# Side-chain changes in a minibinder against a nucleotidyltransferase domain protein

The starting design was a 64-residue minibinder that rested mainly through its second helix on the target, a polymerase beta nucleotidyltransferase domain-containing protein from unclassified Candidatus Omnitrophota.

Target sequence: MVTLLEITRSRLRQKILSYFFTNQDAHLYLRETASLLRDDPGNLSKELAKLIKDGIFVCDMRGRQKYFSLNKTYPLYKELKSIIFKTIGVEGSLKELVQSVEGISGACIYGSFAVNKAHAASDIDILIIGNPDEDALMHKLDALEKKLQREINYNIYSEHELKARIKKRDSFMLNILKRPHILLKGNLNGIQ

Starting design: QRNRRNMDDDDYAALLAIFMRRRGIRGGGDKDYRGYTKDELRDAVIAILRLFFDDDEDIARFLQ

Folding the sequences together gives this model.
């Protein structure tokens, strides 16, 4: 029998995993985590207990407070981090976001997140090609910044501007296109 | 690149299974990848699958 609590825990579990795998050095106590994720401390405590039992999270005592963090010695830590990144983390969330905004013909992640060298202070860098409703885009990006607790730097170019910058060999554009990047939508090679 | 980044991300359990097969992750034995036994890796796979399946019975069926 599937209960409503199992469905709710699935959403809360996604919030927990998305935040902690995007901020892998986070070390938070229960109420701090509940405030950050905007969810019930009781439900959060239950979900964290399951993740600890499964070995994905650990907890430790600091004074009278129980603190939670990712278990970096979990056997499939890197694999899980990659799965979360691609599905409900940075890549997956941005894919969903850019597909939900009309007028985007191409988009990619570049910079440290594209090459798996992101650290605690790293921003998420994205390139957007098209003519989107910028107010709608900014509103969704602001919400995602709060969810991931990461600043998202974005650059918007029309298809014409992209072609012009490639033609005149703009160093910024060539660095993005020549280095590893994660494609979110379309393709960036002479967008047609 | 081999990965087009256009794969359907909704099949996360299938993606995990494909990824595990490429790494040779199965049960049994002492010697394995990254210094873990096959049983330890199986338990770790089950823990990941519990993130995507709400029912232990469904996980058991997936692993058979």
């Amino acid at each position: 029998m599937v209960t409503l609590l199992e469905i709710t825990r699935s959403r809360l579990r996604q919030k927990i995993l998305s935040y902690f795998f995007t901020n892998q050095d986070a070390h938070l106590y229960l109420r701090e985590t509940a405030s950050l994720l905007r969810d019930d401390p009781g439900n959060l405590s239950k979900e964290l207990a399951k993740l600890i039992k499964d070995g994905i999270f650990v907890c430790d005592m600091r004074g009278r407070q129980k603190y939670f963090s990712l278990n970096k010695t979990y056997p499939l830590y890197k694999e899980l981090k990659s799965i979360i990144f691609k599905t409900i983390g940075v890549e997956g969330s941005l894919k969903e976001l850019v597909q939900s905004v009309e007028g985007i013909s191409g988009a990619c992640i570049y910079g440290s997140f594209a090459v798996n060298k992101a650290h605690a202070a790293s921003d998420i860098d994205i390139l957007i090609i098209g003519n989107p409703d910028e107010d709608a885009l900014m509103h969704k990006l602001d919400a995602l910044e709060k969810k991931l607790q990461r600043e998202i730097n974005y650059n918007i170019y029309s298809e014409h501007e992209l072609k012009a910058r490639i033609k005149k060999r703009d160093s910024f554009m060539l660095n993005i296109l020549k280095r590893p990047h994660i494609l979110l939508k379309g393709n960036l090679n002479g967008i047609q | 690149q081999r990965n087009r980044r256009n794969m359907d991300d909704d099949d996360y359990a299938a993606l995990l299974a494909i990824f595990m097969r490429r790494r040779g992750i199965r049960g049994g034995g002492d010697k394995d990848y990254r210094g873990y036994t096959k049983d330890e890796l199986r338990d770790a796979v089950i823990a990941i699958l519990r993130l995507f399946f709400d029912d232990d019975e469904d996980i058991a069926r997936f692993l058979q």

Binder Y36, A44, V45 and I48 covered target Y74, P75, L76 and L80. Binder A47 lay against target D54, I56 and Y74, while R50 formed a salt bridge with target D54. Binder L51 and F52 extended the contact toward target L17 and I83.

All complexes were modelled, so both structures and binding outcomes are predictions, not measurements. Each design was made from and compared with the best so far, called the baseline. Changes always refer to binder residues.

## M20L and R23N

Neither M20 nor R23, in the first helix, had steady contact with the target. Computed binding went up, and this design became the baseline. The pose shifted: L20 settled against target E79 and I83, and N23 grazed target T3 and L4. Leucine may have added useful nonpolar contact, although the two changes were not tested separately.

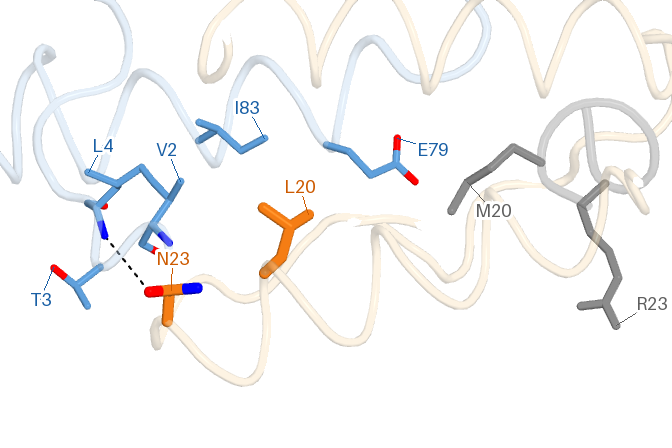
M20L and R23N near target E79, I83, T3 and L4, with the old binder laid onto the new pose, old side chains gray, new ones orange and target residues blue. In every panel, a dashed line is a polar contact in that particular model; the discussion ignores those that don't recur across predictions.

## R22Y, N23F and A47F

R22 had no steady partner, N23 grazed target T3 and L4, and A47 lay against target D54 and Y74. With aromatics at all three positions, predicted affinity decreased. The binder could not be placed reliably, possibly because phenylalanine was too large for the space at position 47.

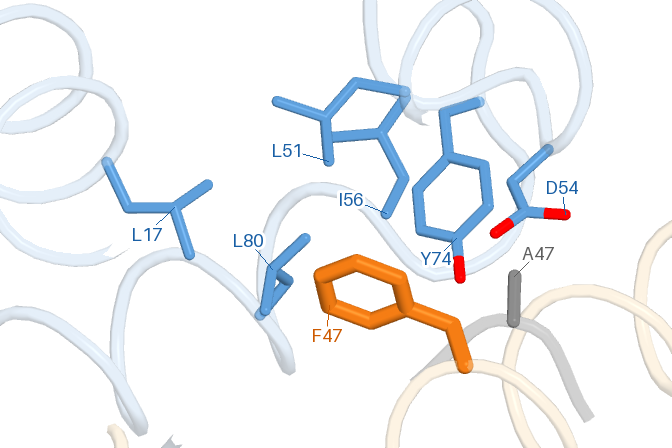
A47F laid onto the baseline pose, near target D54, I56 and Y74.

## E40A, F52W and F53L

E40 lightly touched target P75, and F53 met target V2. F52 contacted target I7 and I83 and shared a backbone hydrogen bond with I7. The modelled interface deteriorated. No dependable pose emerged, so a poor fit of the larger tryptophan remained only a possibility.

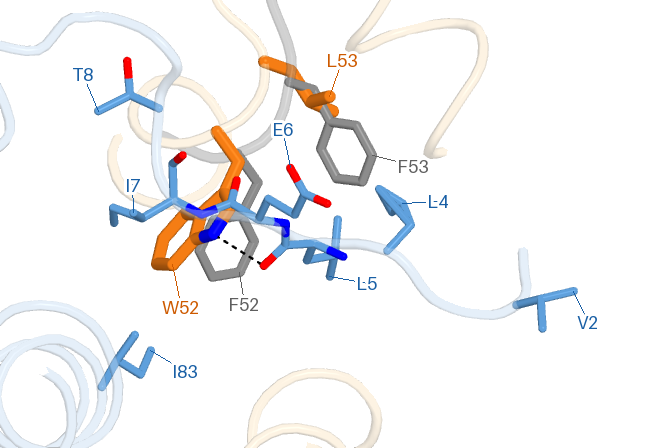
F52W and F53L with target V2, I7 and I83.

## Y36R, A44I and L51F

Y36 rested on target P75 and hydrogen-bonded to the backbone of target T73. In the second helix, A44 sat against target Y74, P75 and L76, and L51 against target L17, I56 and L80. Computed binding went down sharply, and the pose was uncertain. Larger side chains may have crowded the helix away from the target.

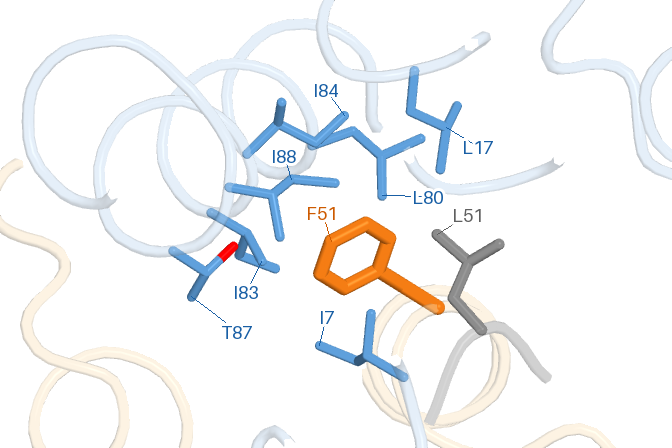
L51F with target L17, L80, I83 and I84.

## A47G and F52E

A47 contacted target D54 and Y74, and F52 contacted target I7 and I83. The pair of changes decreased predicted affinity and left no reliable pose. Glycine can loosen a helix and glutamate is poorly suited to isoleucine neighbours, so either could have contributed.

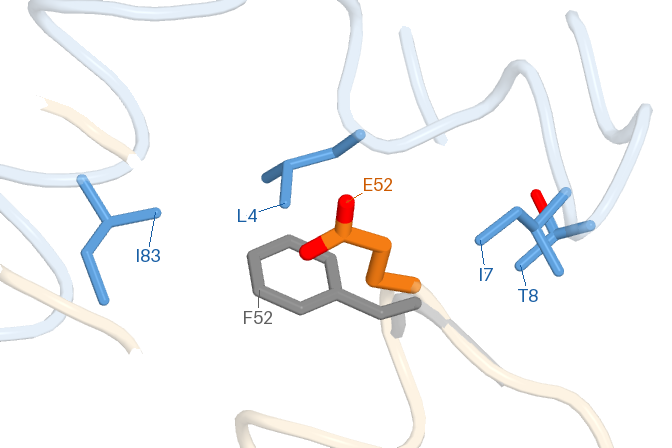
F52E with target L4, I7, T8 and I83.

## I25V and G27M

In the loop after the first helix, I25 lay on target S82, I83 and K86, while G27 had no steady contact. The modelled interface improved greatly, and both changes were kept. V25 retained the same partners, and M27 brushed target L76 and E79. In a shifted pose, binder N23 reached target I83 and the G28 backbone hydrogen-bonded to target E79, suggesting that the loop as a whole was better seated.

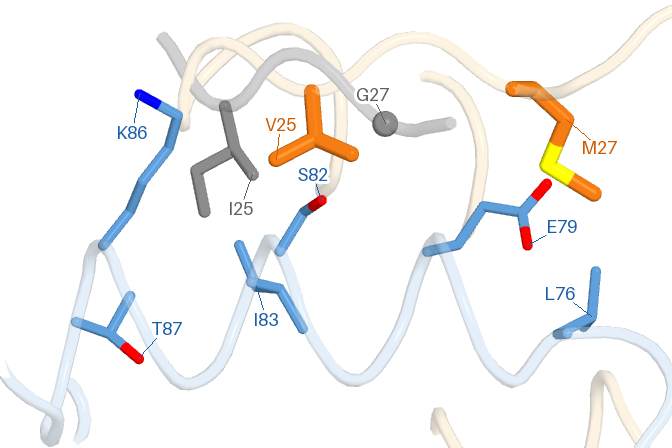
I25V and G27M with target L76, E79, S82, I83 and K86.

## Y36W, E40Q, D54L and D58Q

Y36 engaged target T73 and P75, and E40 grazed target P75. Binder D54 and D58 both formed salt bridges with target R9. A large decrease in predicted affinity followed. The new contacts could not be established, but removing both acidic partners of the arginine was a plausible cause.

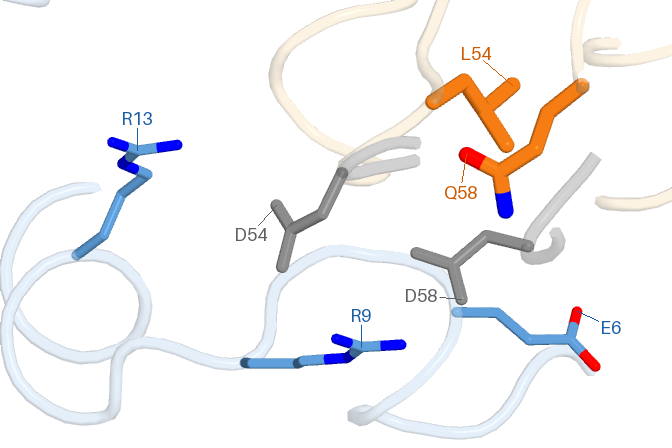
D54L and D58Q with target E6, R9 and R13.

## V25E and Y36L

V25 rested on target S82, I83 and K86, and Y36 held target T73 and P75. Computed binding dropped steeply. E25 hydrogen-bonded to target S82 but left I83, while L36 kept target P75 without the bond to T73. The binder G28 bond to target E79 also disappeared. The new polar contact apparently could not offset these losses.

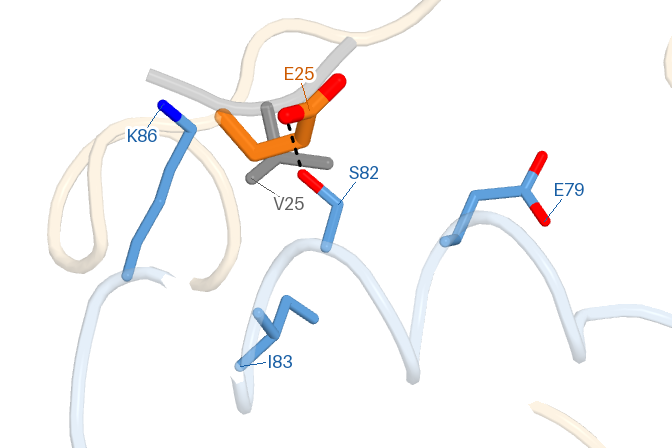
V25E with target E79, S82, I83 and K86.

## R26K and L41A

R26, in the loop, only brushed target E79, as did L41, in the second helix, target P75. The modelled interface deteriorated severely, with no trustworthy pose. Such light contacts did not explain the size of the loss.

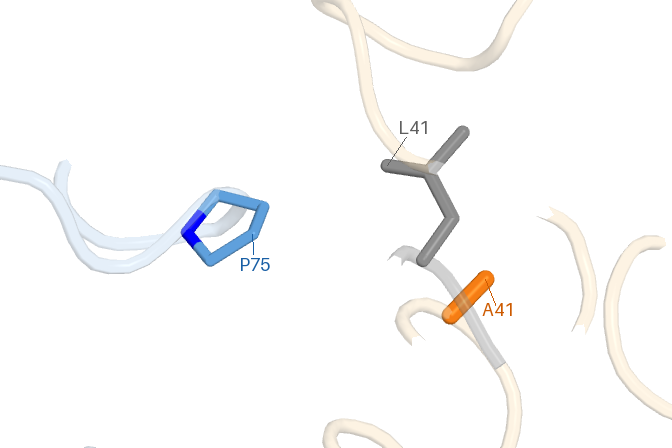
L41A laid onto the baseline pose, near target P75.

## R22K, L51A and F62Y

R22 had no steady contact, L51 lay against target L17, I56 and L80, and F62, in the third helix, met target V2. Predicted affinity increased, making this the baseline. K22 grazed target V2, A51 skimmed target R13, L17 and I56, and Y62 covered target T3, L4 and I7. Binder F19, N23 and F52 gained target L4, T87 and L80, respectively. The smaller alanine may have let its neighbours settle closer, though its effect was not isolated.

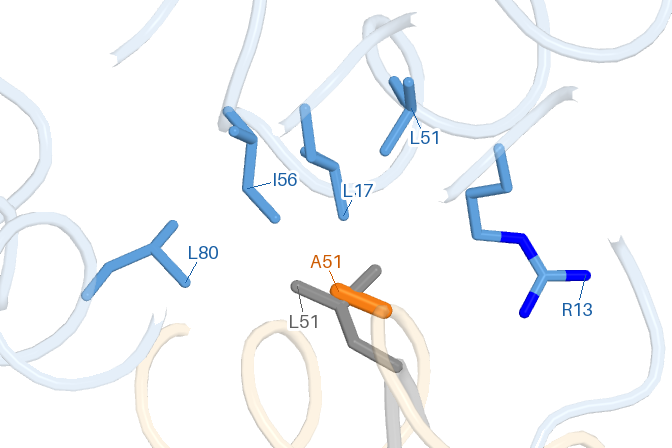
L51A with target R13, L17, I56 and L80.

## K22L and Y33L

K22 lightly touched target V2, while loop residue Y33 lay on target L76 and E79 and hydrogen-bonded to the latter. Computed binding went far down. L22 kept its faint contact, but L33 had no steady partner, and binder F19 and F52 lost target L4. Losing the tyrosine's ring and hydroxyl probably mattered, despite a new salt bridge from binder K31 to target E79.

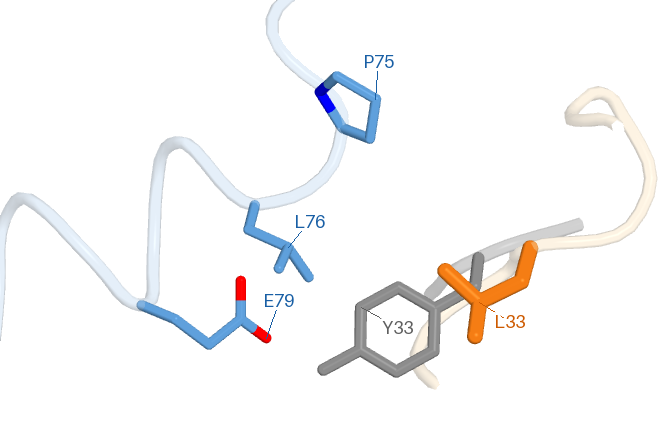
Y33L with target P75, L76 and E79.

## R26E, I48T and D54G

R26 grazed target E79, I48 contacted target Y74, L76 and L80, and binder D54 formed salt bridges with target R9 and R13. Predicted affinity decreased greatly. E26 stayed near the like-charged target E79, T48 traded nonpolar packing for an added hydrogen bond to target Y74, and G54 merely brushed target R13. Poorer charge pairing was a likely contributor.

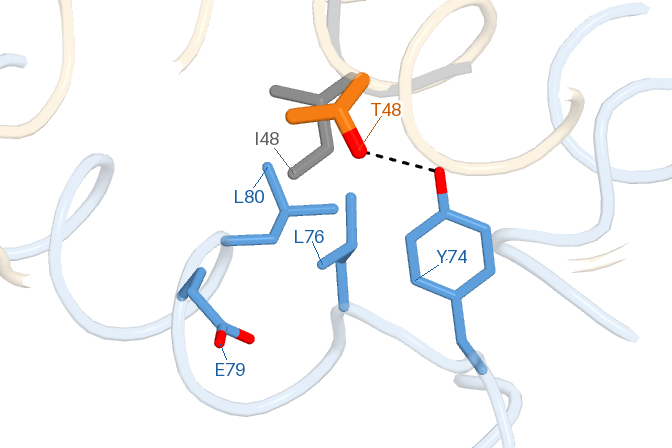
I48T with target Y74, L76, E79 and L80.

## F19L and D55N

F19, in the first helix, spanned target L4 and I83, and loop residue D55 formed a salt bridge with target R9. Here the modelled interface deteriorated. L19 reached only target I83, N55 had no steady contact, and binder D54 also lost target R9. Both the shorter reach and the missing charge could have been responsible.

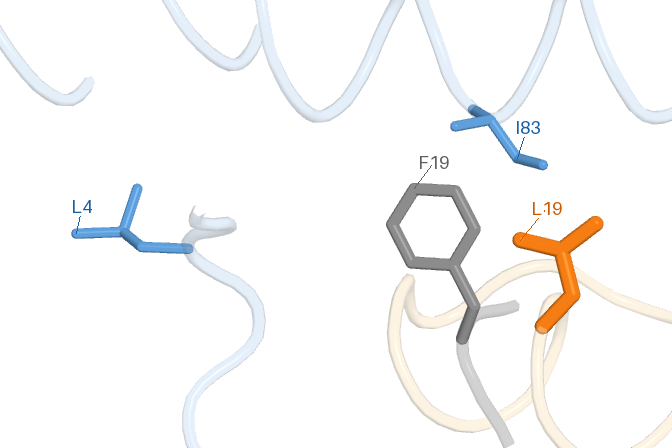
F19L with target L4 and I83.

## F52H and D58E

F52 sat among target L4, L80, I83 and I84, with its backbone bonded to target T8, while D58 paired with target R9. Computed binding fell sharply, and the binder's position was unresolved. Polar histidine probably suited this hydrophobic cluster poorly, although the longer acid at position 58 could also have interfered.

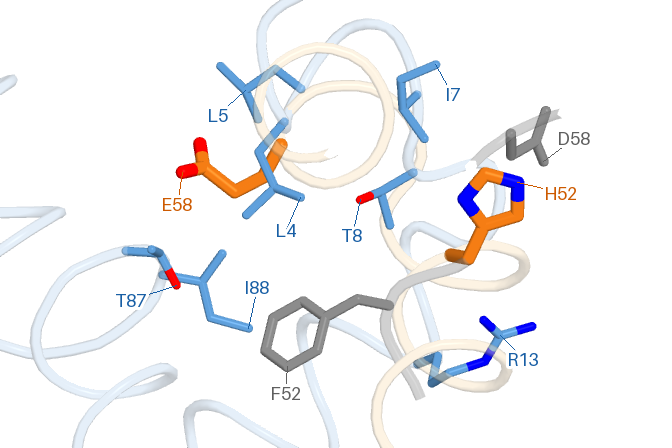
F52H and D58E laid onto the baseline pose, near target L4, I7, T8 and R13.

## A47V, R50H and D58H

A47 lay against target D54, I56 and Y74, R50 grazed target R13 and D54, and D58 paired with target R9. The result was a large decrease in predicted affinity, without a dependable pose. Crowding by the branched valine and loss of the negative charge at position 58 were both plausible reasons.

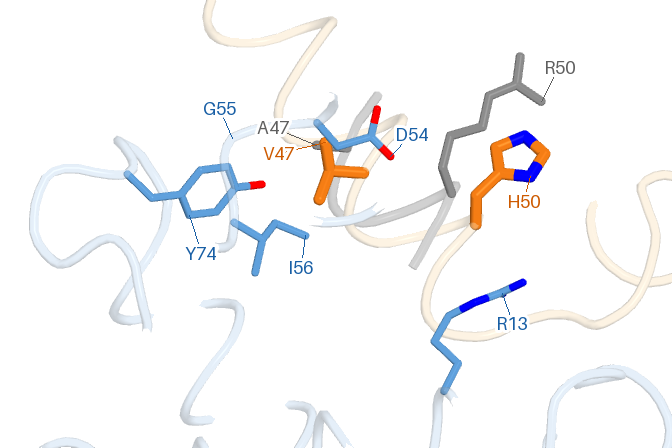
A47V and R50H laid onto the baseline pose, near target R13, D54, I56 and Y74.

## D32A, L41F, R42F and I48T

D32 and R42 had no steady contacts, L41 brushed target P75, and I48 lay on target Y74, L76 and L80. The modelled interface improved, and all four changes were carried forward. A32 and F42 had no steady partners, F41 met target L76, and T48 added a hydrogen bond to target Y74. Binder R34 replaced Y33 at target E79, forming a salt bridge there and bonding to the backbone of target P75. I48T was thus tolerated in this setting, suggesting that its companions R26E and D54G had driven the earlier loss.

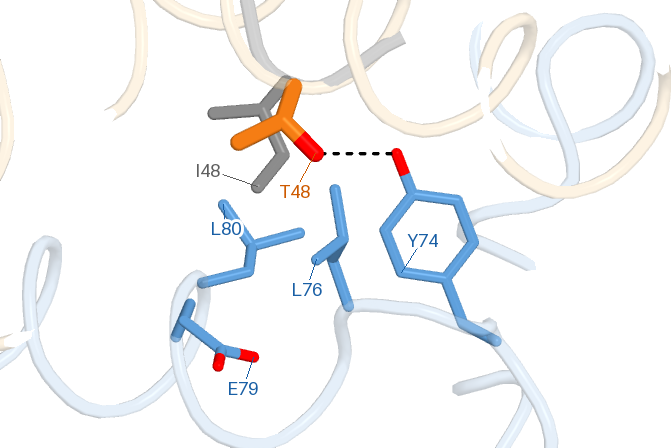
I48T with target Y74, L76, E79 and L80.

## R34A, T37S and D54G

Among these loop residues, R34 engaged target P75 and E79, and T37 had no steady contact. Binder D54 lay on target R9 and formed a salt bridge with target R13. Computed binding went down steeply. Neither A34 nor S37 held the target, and G54 only grazed target T8. Losing salt bridges at two separate sites was the likely cause.

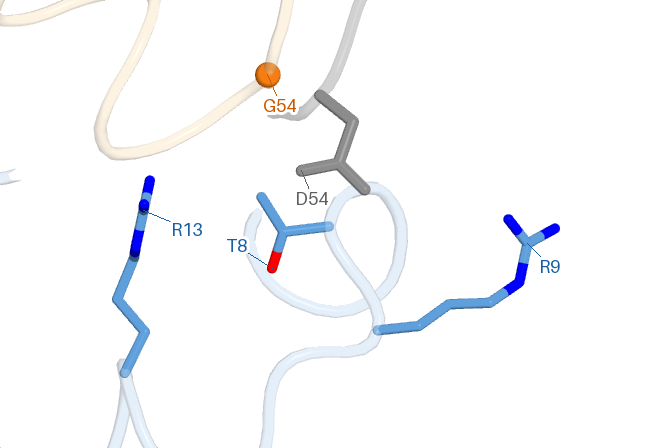
D54G with target T8, R9 and R13.

## N23T, R34N, F52L and D54S

N23 touched target I83 and T87, and F52 sat among target L4, L80, I83 and I84. Binder R34 and D54 paired with target E79 and R13, respectively. Predicted affinity decreased. T23 kept only target I83, N34 hydrogen-bonded to target P75 and E79, L52 contacted target I7, L80 and I83, and S54 brushed target T8. These smaller, neutral side chains appeared to replace the original interactions only in part.

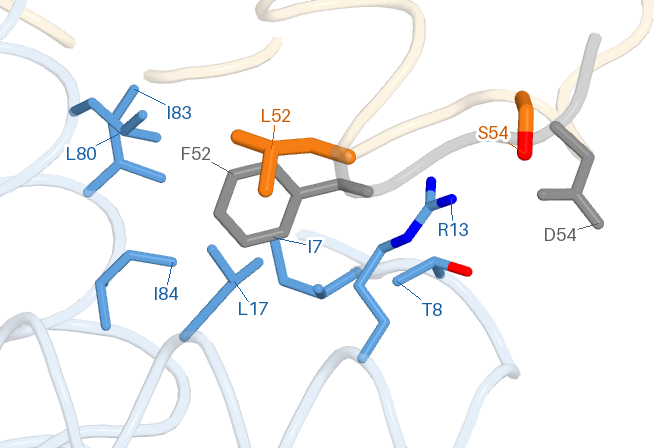
F52L and D54S with target I7, T8, R13, L80 and I83.

## The final design and what the predictions favor

The best design came from the D32A, L41F, R42F and I48T step and also carried M20L, R23N, I25V, G27M, R22K, L51A and F62Y. Its computed binding was far above that of the starting design, and its interface was predicted with confidence.

Final design: QRNRRNMDDDDYAALLAIFLRKNGVRMGGDKAYRGYTKDEFFDAVIATLRAFFDDDEDIARYLQ

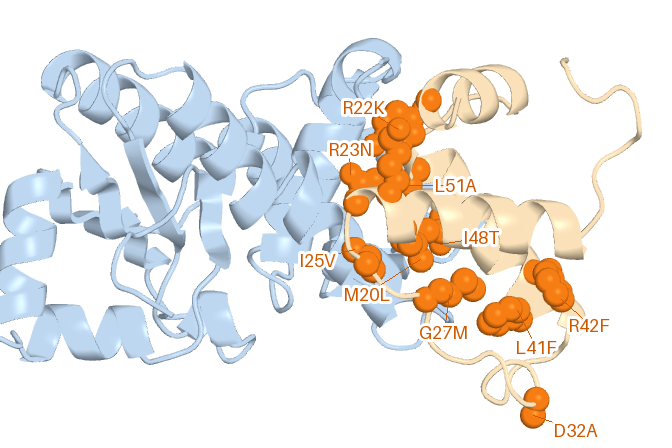
The whole final complex, with the target pale blue, the binder pale orange and side chains that differ from the start as orange spheres.

Because every design combined changes, preferences at single positions are inferences. The predictions favor hydrophobic cover of the target surface around L4, L80, I83 and I84, centred on binder F52 and supported by F19, L20 and V25. Binder N23 extends that cover to target T87, and F53 and Y62 extend it along the target's N-terminal segment.

At the target loop from T73 to L76, they favor binder Y36 for its ring and hydrogen bond, nonpolar F41 and V45, and small alanines at positions 44 and 47. Threonine fits at binder position 48, and alanine suffices at 51. They also favor complementary polar groups: aspartates at binder positions 54 and 58 facing target R13 and R9, and a partner for target E79, such as binder R34 or Y33, alongside the G28 backbone.

The predictions disfavor added bulk at binder positions 44, 47 and 51, polar replacements for F52, an acid at position 25, and removal of the acids facing the target's arginines.